# Fitting an antibody to a winged helix-turn-helix regulator

A surface crowded with charged side chains poses a chemical problem: a binder must replace the water it displaces with suitable polar partners while finding something to pack against. The target here, a winged helix-turn-helix transcriptional regulator from an Actinomycetes bacterium, presents such a mix of glutamates and arginines, interspersed with leucines and glycines.

Target sequence: MGDPSRLRILELLRGEGELAVGDLVARLGLAQPKVSNHLACLRWCGFVASRREQRAVYYRIPDKRVVDMLGLAHALLEDNEEHVAACCRIEER

Starting antibody variable domains: VH: QVQLQQSGPELVRPGASVKISCKASGYDIRYSALNWVKQRPGQGLEWIGWIIIAYGTTKYNEKFKGKATLTVDKSSSTAFMQLSSLTSEDSAVYFCATTWHRALAYWGQGTTVTVSS VL: DIVMTQAAFSNPVTLGTSASISCRSSKSVLSSSGNNFLYWYLQRPGQSPQLLIYRASNRASGVPDRFSGSGSGTDFALRISRVEAEDVGVYYCGQGLEEPPTFGTGTKLELK

Computed backbone of the complex, before any changes:
Amino acid sequence: MGDPSRLRILELLRGEGELAVGDLVARLGLAQPKVSNHLACLRWCGFVASRREQRAVYYRIPDKRVVDMLGLAHALLEDNEEHVAACCRIEER
Amino acid sequence: QVQLQQSGPELVRPGASVKISCKASGYDIRYSALNWVKQRPGQGLEWIGWIIIAYGTTKYNEKFKGKATLTVDKSSSTAFMQLSSLTSEDSAVYFCATTWHRALAYWGQGTTVTVSS
Amino acid sequence: DIVMTQAAFSNPVTLGTSASISCRSSKSVLSSSGNNFLYWYLQRPGQSPQLLIYRASNRASGVPDRFSGSGSGTDFALRISRVEAEDVGVYYCGQGLEEPPTFGTGTKLELK
């Protein structure tokens, strides 16, 4: 889980439930081969499950513990929003 | 809990533009597709497009390309829709709504736009 | 675009009796996995739409069990048992199979 794109995929699936590869591509603005590669890694690690529907493969988070972990992380960030914003690093030149 | 707060009513002239807002609060709402929907009396509901607050990515209904422009201010978790070249056909109530399992699950209170000469 | 068709008015109903609202799509909204991407919304007077039913037959969180959805493919119905005064409003069906998502023009539920 070190790649920010994989975290973003999980966030989208948690928020919207189930998404096809094309839906993820549109939301992330990434090339489809990159999204497919991330999904393959996430599926291997057990963070997402897939199902085939006609011409599309749909992904979801099968384990509620992953959903709950993401929820806890976001709740902590919202509770500390002012402090998190104040911890901005110096922008690079 | 998810909350969507929209800006107040707008009275505008034909040919002008208007920009209305939808402020999002609550977990996950910034990472889901935030939809805009048009409702005219007796006309039902028309999907305009979506934007994702966290990423700024968009998708539009072909009918509204050139009419609607979706933007976001990530720091305030606020989405915007600008309607250009206004005509009487643009007078409507406009809603923002979040996507959940392909449904529009959580709706803002609506913003009435009235185009009047 | 998939066209969603609803009658503008339901038959008026007496409080405590049942009502049924129909929706027809111009194209099947049944996916190959067996899910009907059909949704029901209620807009009470002066309010925003509220999701009632997702995927044709599943009640959204907090929706009373007197609301039930049925149908498949192109023909769908929303049944309201034991109609209450708060059920008055306009009911929309919508489809989520294809973009753009599309909605019916709404059916107004009226009391006698």
């Amino acid at each position: 889980m070190g790649d920010p794109s994989r975290l973003r995929i999980l966030e989208l699936l948690r928020g919207e439930g189930e998404l096809a590869v094309g839906d993820l591509v549109a939301r992330l603005g990434l090339a489809q081969p990159k999204v497919s590669n991330h999904l393959a890694c996430l599926r291997w690690c057990g963070f997402v499950a897939s199902r085939r529907e006609q011409r599309a493969v749909y992904y979801r988070i099968p384990d509620k513990r992953v959903v709950d972990m993401l929820g806890l992380a976001h709740a902590l960030l919202e509770d500390n929003e002012e402090h998190v914003a104040a911890c901005c690093r110096i922008e690079e030149r | 809990q998810v909350q969507l707060q929209q800006s107040g009513p707008e009275l505008v002239r034909p040919g002008a533009s208007v920009k209305i807002s939808c402020k999002a609060s609550g977990y996950d709402i910034r990472y889901s597709a935030l939809n805009w929907v048009k409702q005219r009396p007796g006309q039902g509901l028309e999907w305009i497009g979506w934007i994702i607050i966290a990423y700024g990515t968009t998708k539009y209904n072909e009918k509204f390309k050139g009419k609607a422009t979706l933007t976001v201010d990530k720091s305030s978790s606020t989405a915007f829709m600008q309607l250009s070249s206004l005509t009487s056909e643009d007078s409507a109530v406009y809603f923002c709504a979040t996507t959940w399992h392909r449904a529009l699950a959580y709706w803002g209170q609506g913003t009435t736009v009235t185009v009047s000469s | 675009d998939i066209v969603m068709t609803q009658a503008a008015f339901s038959n008026p109903v007496t409080l405590g009796t049942s009502a049924s609202i129909s929706c027809r799509s111009s194209k099947s909204v049944l996916s190959s996995s067996g899910n009907n991407f059909l949704y029901w919304y209620l807009q009470r007077p002066g309010q925003s739409p509220q999701l009632l039913i997702y995927r044709a037959s599943n009640r959204a969180s907090g929706v009373p069990d007197r609301f039930s959805g049925s149908g498949s493919g192109t023909d769908f119905a929303l049944r309201i048992s034991r109609v209450e005064a708060e059920d008055v409003g306009v009911y929309y069906c919508g489809q989520g199979l294809e973009e753009p998502p599309t909605f019916g023009t709404g059916t107004k539920l009226e009391l006698k």

Numbering runs sequentially along each chain, without an antibody numbering scheme. All structures and binding effects here are inferred by computation, not observed. Each mutant is made from and compared with the current lead, initially the starting antibody.

## Mutant 1

Q: What follows from mutating heavy tyrosine 55 to aspartate and light phenylalanine 37 to glutamine?

A: Predicted affinity falls. Two aromatic rings, in CDR-H2 and CDR-L1, give way to polar groups. Neither the starting antibody nor this mutant docks reliably, so contacts cannot explain the drop.

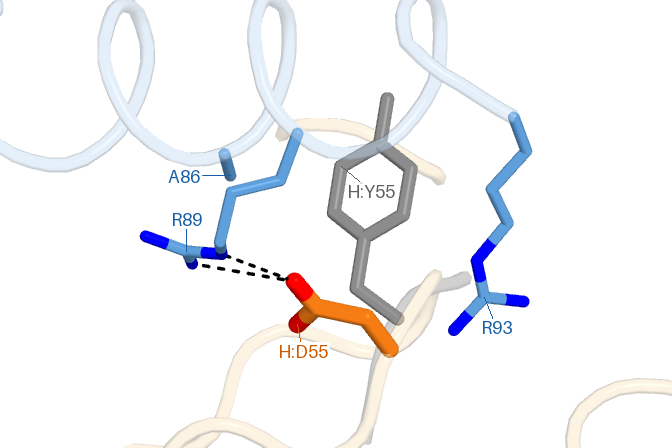
Heavy tyrosine 55 to aspartate, with the old binder overlaid on the new pose, shows the old side chain gray, the new orange, and target Ala86, Arg89 and Arg93 blue. Only one of the repeated predictions is pictured each time, with dashes for its possible hydrogen bonds; only those that persist from model to model count as bonds in the text.

## Mutant 2

Q: What about heavy tyrosine 55 to lysine with light serine 32 to glutamate?

A: Again, predicted affinity falls. Charges are added to CDR-H2 and CDR-L1, but placement remains too uncertain to assign them partners.

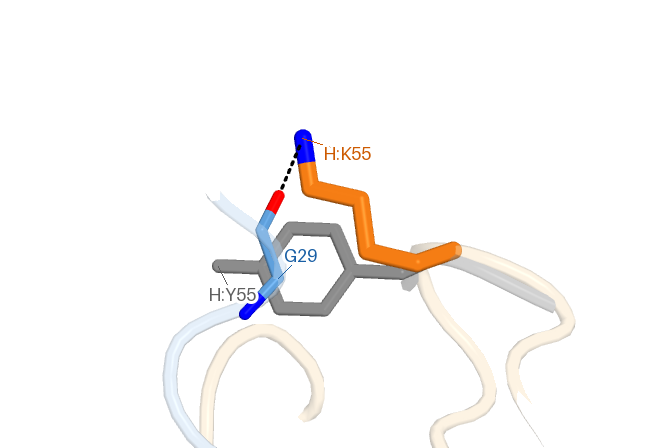
Heavy tyrosine 55 to lysine near target Gly29, old binder overlaid on the new pose.

## Mutant 3

Q: How do light serine 32 to glutamine and light phenylalanine 37 to lysine fare?

A: This CDR-L1 pair lowers predicted affinity. The long polar side chains yield no dependable binding mode to interpret.

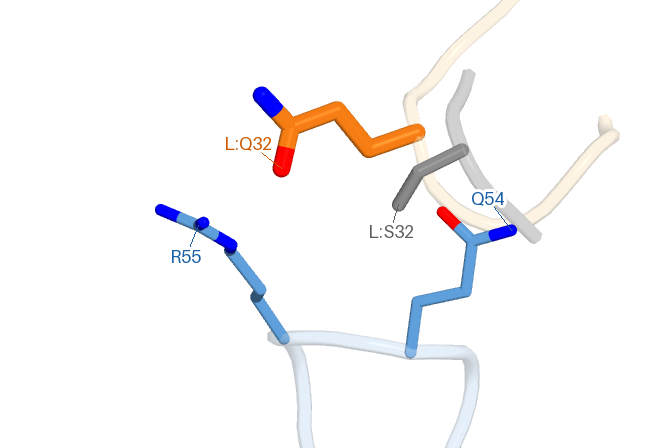
Light serine 32 to glutamine near target Gln54 and Arg55, old binder overlaid on the new pose.

## Mutant 4

Q: What comes of heavy tyrosine 55 to glutamate plus light serine 33 to histidine?

A: Predicted affinity drops, and docking stays unsettled. Every charged replacement of heavy Tyr55 has lost ground, though always alongside another mutation.

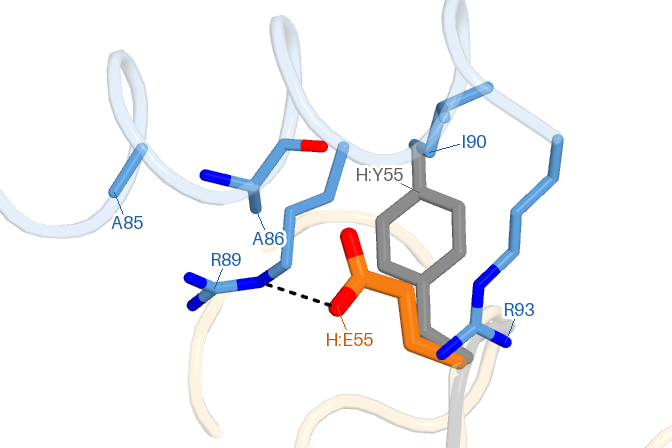
Heavy tyrosine 55 to glutamate near target Ala86, Arg89 and Arg93, old binder overlaid on the new pose.

## Mutant 5

Q: What is the effect of heavy tryptophan 100 to threonine and light arginine 55 to lysine?

A: Predicted affinity declines. CDR-H3 loses a large ring and CDR-L2 keeps its charge, but no trustworthy interface shows which matters.

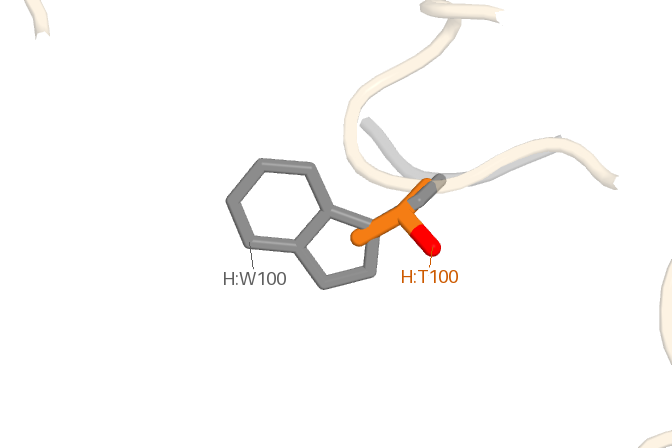
Heavy tryptophan 100 to threonine, old binder overlaid on the new pose, with no target residue close enough to draw.

## Mutant 6

Q: What happens with heavy serine 32 to glutamine and heavy tryptophan 100 to tyrosine?

A: Predicted affinity rises, making this the current lead. A credible pose emerges, with heavy Gln32 in CDR-H1 and Tyr100 in CDR-H3 both resting against target Gly15 and Glu16. The glutamine also hydrogen-bonds to the Gly15 backbone. Glycine leaves its backbone exposed, plausibly suiting both an amide and a flat ring, but their contributions cannot be separated.

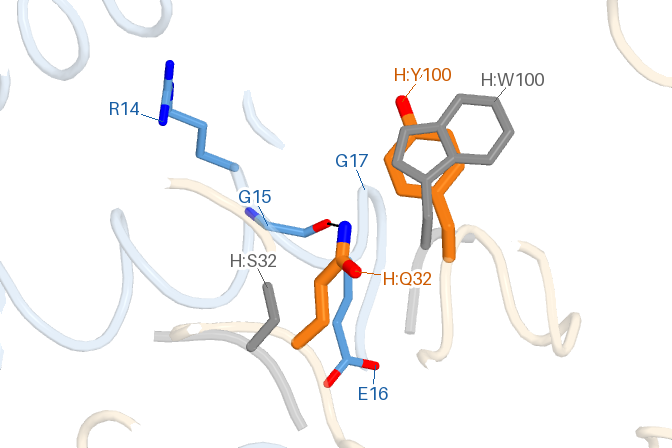
Heavy serine 32 to glutamine and tryptophan 100 to tyrosine beside target Arg14, Gly15, Glu16 and Gly17.

## Mutant 7

Q: How does the heavy chain take alanine 33 to isoleucine, tyrosine 55 to phenylalanine, threonine 99 to glycine and tyrosine 100 to tryptophan?

A: Predicted affinity falls sharply, and reliable docking disappears. In the lead, heavy Ala33 bonds through its backbone to target Glu16, which heavy Thr99 and Tyr100 also touch. Heavy Tyr55 lies against target Arg8 and Leu12, hydrogen-bonding to Glu11 and the Arg8 backbone. Disturbing three neighbours of Glu16 may be responsible, though no mutation is isolated.

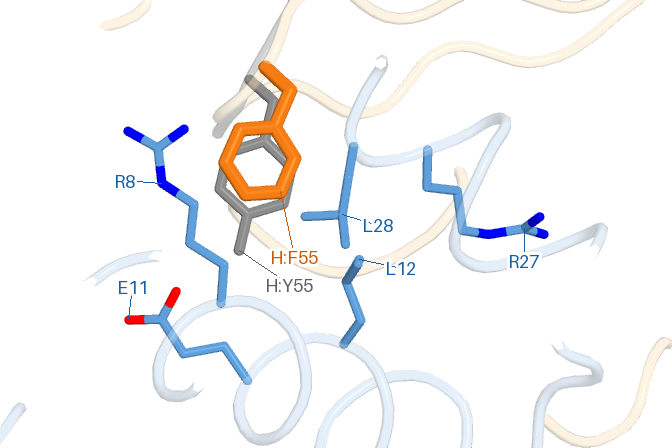
Heavy tyrosine 55 to phenylalanine, overlaid on the earlier pose, near target Arg8, Glu11 and Leu12.

## Mutant 8

Q: What results from heavy alanine 33 to serine, histidine 101 to asparagine and alanine 105 to isoleucine, plus light serine 31 to aspartate?

A: Predicted affinity rises, and all four carry forward. Heavy Ser33 keeps the backbone bond and adds hydrogen bonds to target Glu16 and Arg27. Heavy Asn101 preserves a backbone pairing with Glu16, exchanging packing on target Gly17 for a bond to the Glu18 backbone. Heavy position 105 makes no lasting contact either way.

Light Asp31 trades a hydrogen bond to target Glu53 for a salt bridge with Arg51, despite sitting near Glu53's like charge. Light Ser32 gains a backbone bond to Glu53. The richer polar network probably helps.

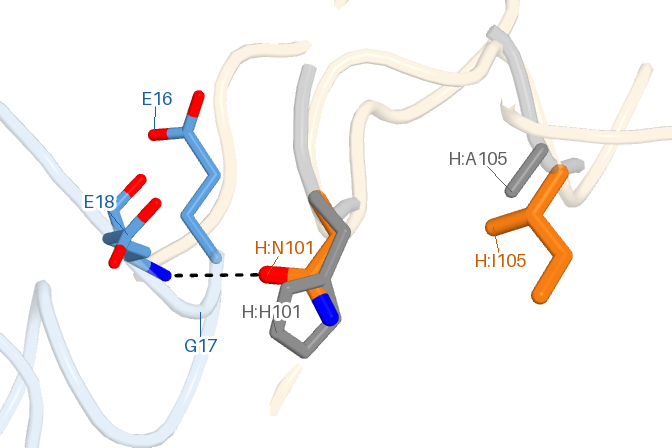
Heavy histidine 101 to asparagine and alanine 105 to isoleucine, with target Glu16, Gly17 and Glu18.

## Mutant 9

Q: What do heavy isoleucine 29 to valine and heavy tyrosine 55 to phenylalanine do?

A: They raise predicted affinity and give the next lead. Heavy position 29, in CDR-H1, has no persistent target contact before or after. Heavy Phe55 loses the hydrogen bond to target Glu11 but still lies against Arg8, Leu12 and Leu28, suggesting that the hydroxyl is dispensable. The contacts do not explain the gain.

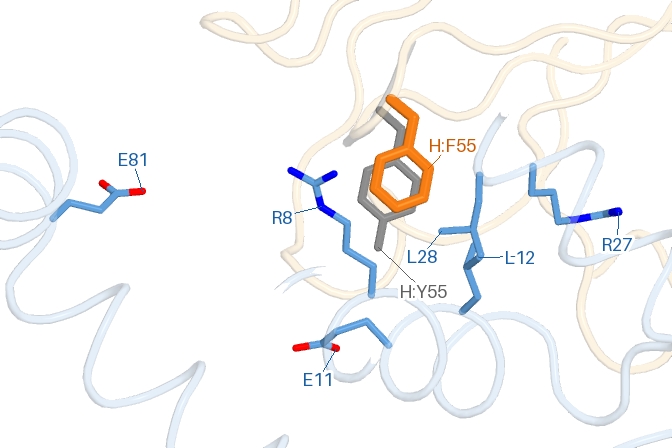
Heavy tyrosine 55 to phenylalanine among target Arg8, Glu11, Leu12 and Leu28.

## Mutant 10

Q: How about heavy tyrosine 31 to lysine, heavy phenylalanine 55 to tyrosine and light leucine 97 to tyrosine?

A: Predicted affinity is essentially unchanged, so the lead stays. Heavy Lys31 gains a salt bridge with target Glu11, but heavy positions 31 and 55 both lose contact with Leu12. Light position 97, in CDR-L3, goes from no lasting contact to grazing target Glu53 and Gln54. Gains and losses may cancel.

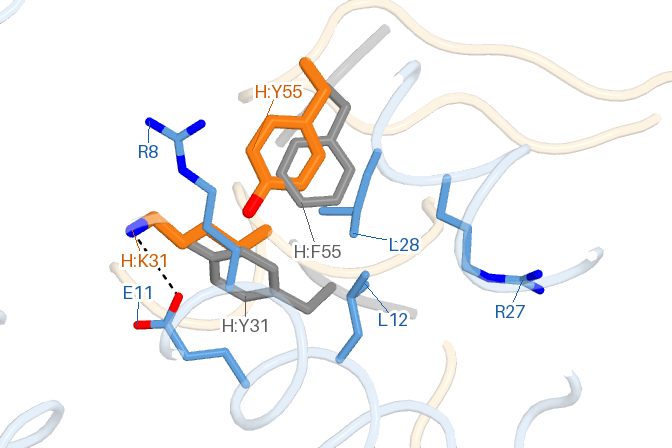
Heavy phenylalanine 55 to tyrosine and tyrosine 31 to lysine near target Arg8, Glu11, Leu12 and Leu28.

## Mutant 11

Q: What follows heavy serine 33 to asparagine, tryptophan 50 to valine and tyrosine 100 to aspartate, with light aspartate 31 to threonine?

A: Predicted affinity plunges, leaving no credible pose. The mutations remove heavy Trp50's ring from target Ala26 and Arg27, and heavy Tyr100's from Gly15 through Gly17. They also alter heavy Ser33, which bonds to Glu16, and light Asp31 beside Glu53. Lost packing and a new acid near Glu16 are plausible causes, neither tested alone.

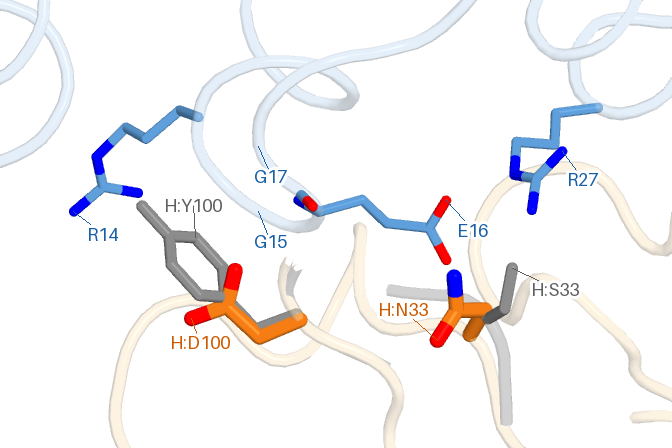
Heavy tyrosine 100 to aspartate and serine 33 to asparagine, overlaid on the earlier pose, near target Gly15, Glu16 and Arg27.

## Mutant 12

Q: What is the result of heavy isoleucine 52 to valine and heavy threonine 99 to serine?

A: Predicted affinity holds about level, and the lead is retained. Each side chain sheds one carbon without changing partners: heavy Val52 still meets target Arg27, and heavy Ser99 still just brushes Gly15 and Glu16.

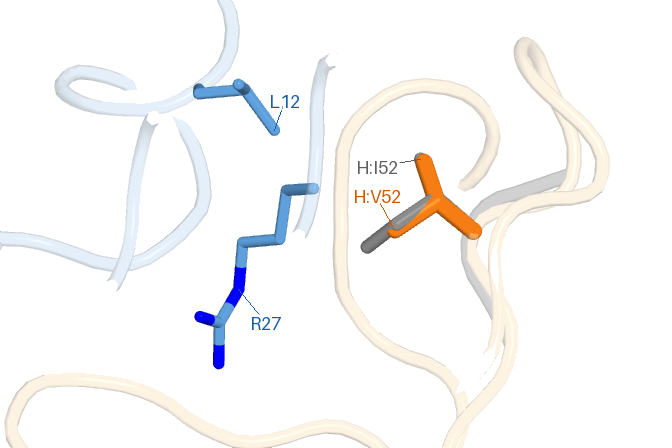
Heavy isoleucine 52 to valine beside target Leu12 and Arg27.

## Mutant 13

Q: What if heavy isoleucine 52 to valine accompanies light aspartate 31 to serine?

A: Predicted affinity falls. Heavy Val52 keeps its contact with target Arg27. Light Ser31 replaces the like-charge encounter with a hydrogen bond to target Glu53, but light Ser32 loses both its bonds to that glutamate. Since the valine was tolerated in mutant 12, the serine is the likelier cause.

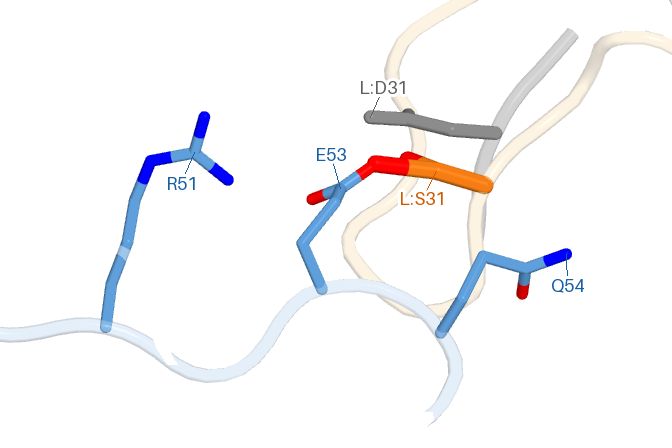
Light aspartate 31 to serine near target Arg51, Glu53 and Gln54.

## Mutant 14

Q: And heavy tyrosine 31 to methionine with light aspartate 31 to serine?

A: Down goes predicted affinity. Heavy Met31 retains packing on target Glu11 and Leu12 and adds Arg8. With light Ser31, light Ser32 again loses its bonds to target Glu53, now engaging Gln54. The repetition suggests that light Asp31 helps position its loop, outweighing the nearby repulsion.

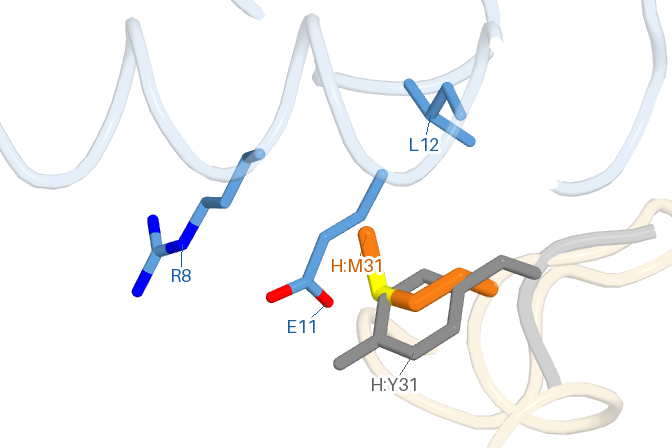
Heavy tyrosine 31 to methionine near target Arg8, Glu11 and Leu12.

## Mutant 15

Q: How do heavy aspartate 28 to serine, tyrosine 31 to lysine and isoleucine 52 to valine perform?

A: Predicted affinity climbs, and this becomes the current lead. In CDR-H1, heavy Ser28 gives up a salt bridge with target Arg14 and settles against His74. Heavy Lys31 leaves Leu12 but pairs its charge with Glu11, while heavy Tyr27 reaches target Leu77. Heavy Val52 stays on Arg27, although heavy Gln32 and Ser33 each lose a hydrogen bond. The lysine and valine appeared in neutral mutants, hinting at a role for the serine without isolating it.

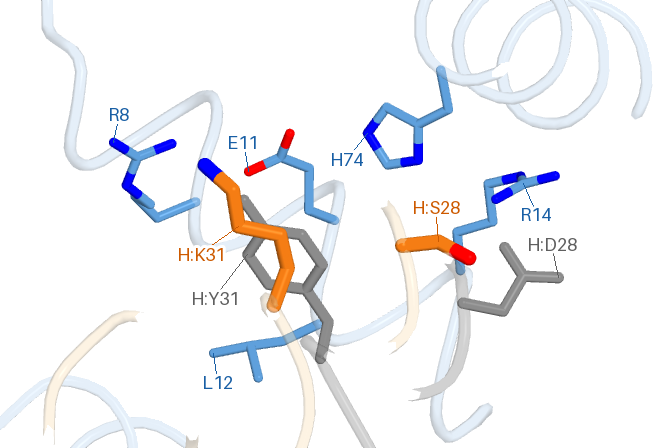
Heavy tyrosine 31 to lysine and aspartate 28 to serine near target Glu11, Arg14 and His74.

## Mutant 16

Q: What comes of heavy phenylalanine 55 to tyrosine with heavy threonine 99 to serine?

A: Predicted affinity rises, and both are kept. Either ring lies against target Arg8 and Leu28, and heavy position 99 still only skims Gly15 and Glu16. These unchanged contacts leave the gain unexplained.

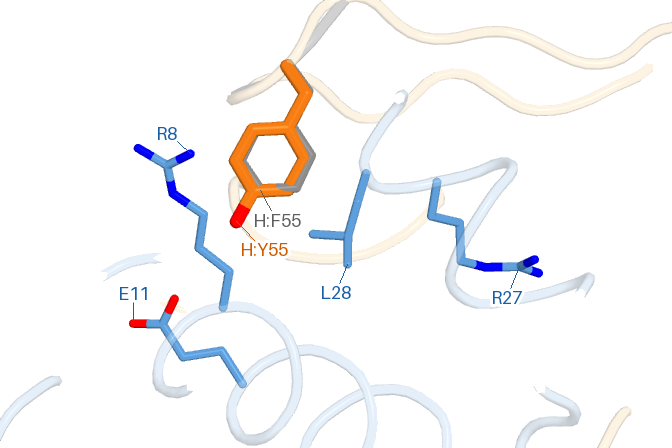
Heavy phenylalanine 55 to tyrosine near target Arg8, Glu11, Arg27 and Leu28.

## What the target wants

Mutant 16 is the best design overall, with a confidently modelled interface and far higher predicted affinity than the start.

Final sequences: VH: QVQLQQSGPELVRPGASVKISCKASGYSVRKQSLNWVKQRPGQGLEWIGWIVIAYGTTKYNEKFKGKATLTVDKSSSTAFMQLSSLTSEDSAVYFCATSYNRALIYWGQGTTVTVSS VL: DIVMTQAAFSNPVTLGTSASISCRSSKSVLDSSGNNFLYWYLQRPGQSPQLLIYRASNRASGVPDRFSGSGSGTDFALRISRVEAEDVGVYYCGQGLEEPPTFGTGTKLELK

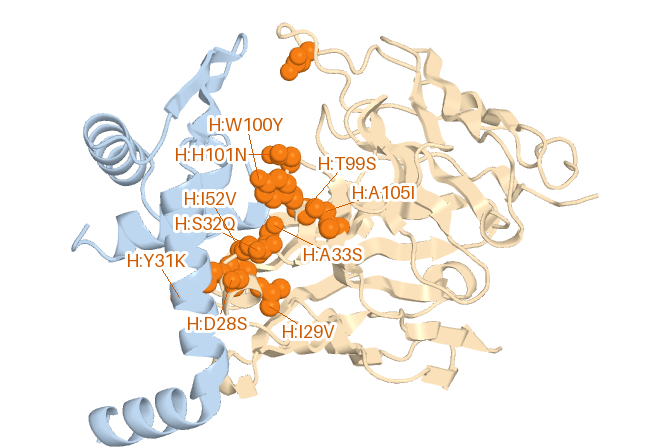
The final complex, target pale blue and binder pale orange, with side chains that differ from the start as orange spheres.

The predictions favor a polar grip on target Gly15 through Glu18: amides at heavy 32 and 101, a small hydroxyl at heavy 33, and tyrosine packing at heavy 100. Beside it, they favor aromatic rings at heavy 50, against target Ala26 and Arg27, and at heavy 55, against Arg8 and Leu28, where tyrosine and phenylalanine both serve.

Around this core, heavy Ser28 bonds to target Arg14 and His74, heavy Tyr27 lies along His74, Leu77 and Glu78, and heavy Lys31 rests on Glu11. Heavy Arg30 and Arg102 form salt bridges with target Glu81 and Asp23. On the light chain, the predictions prefer Asp31, with Ser32 and Ser33 bonding to target Glu53.

They argue against reverting light 31 to serine, placing charge at heavy 55, stripping the rings at heavy 50 and 100, or crowding target Glu16 with bulkier residues. Each of these cautions rests on combined mutations, so it applies more firmly to the combinations than to any single residue.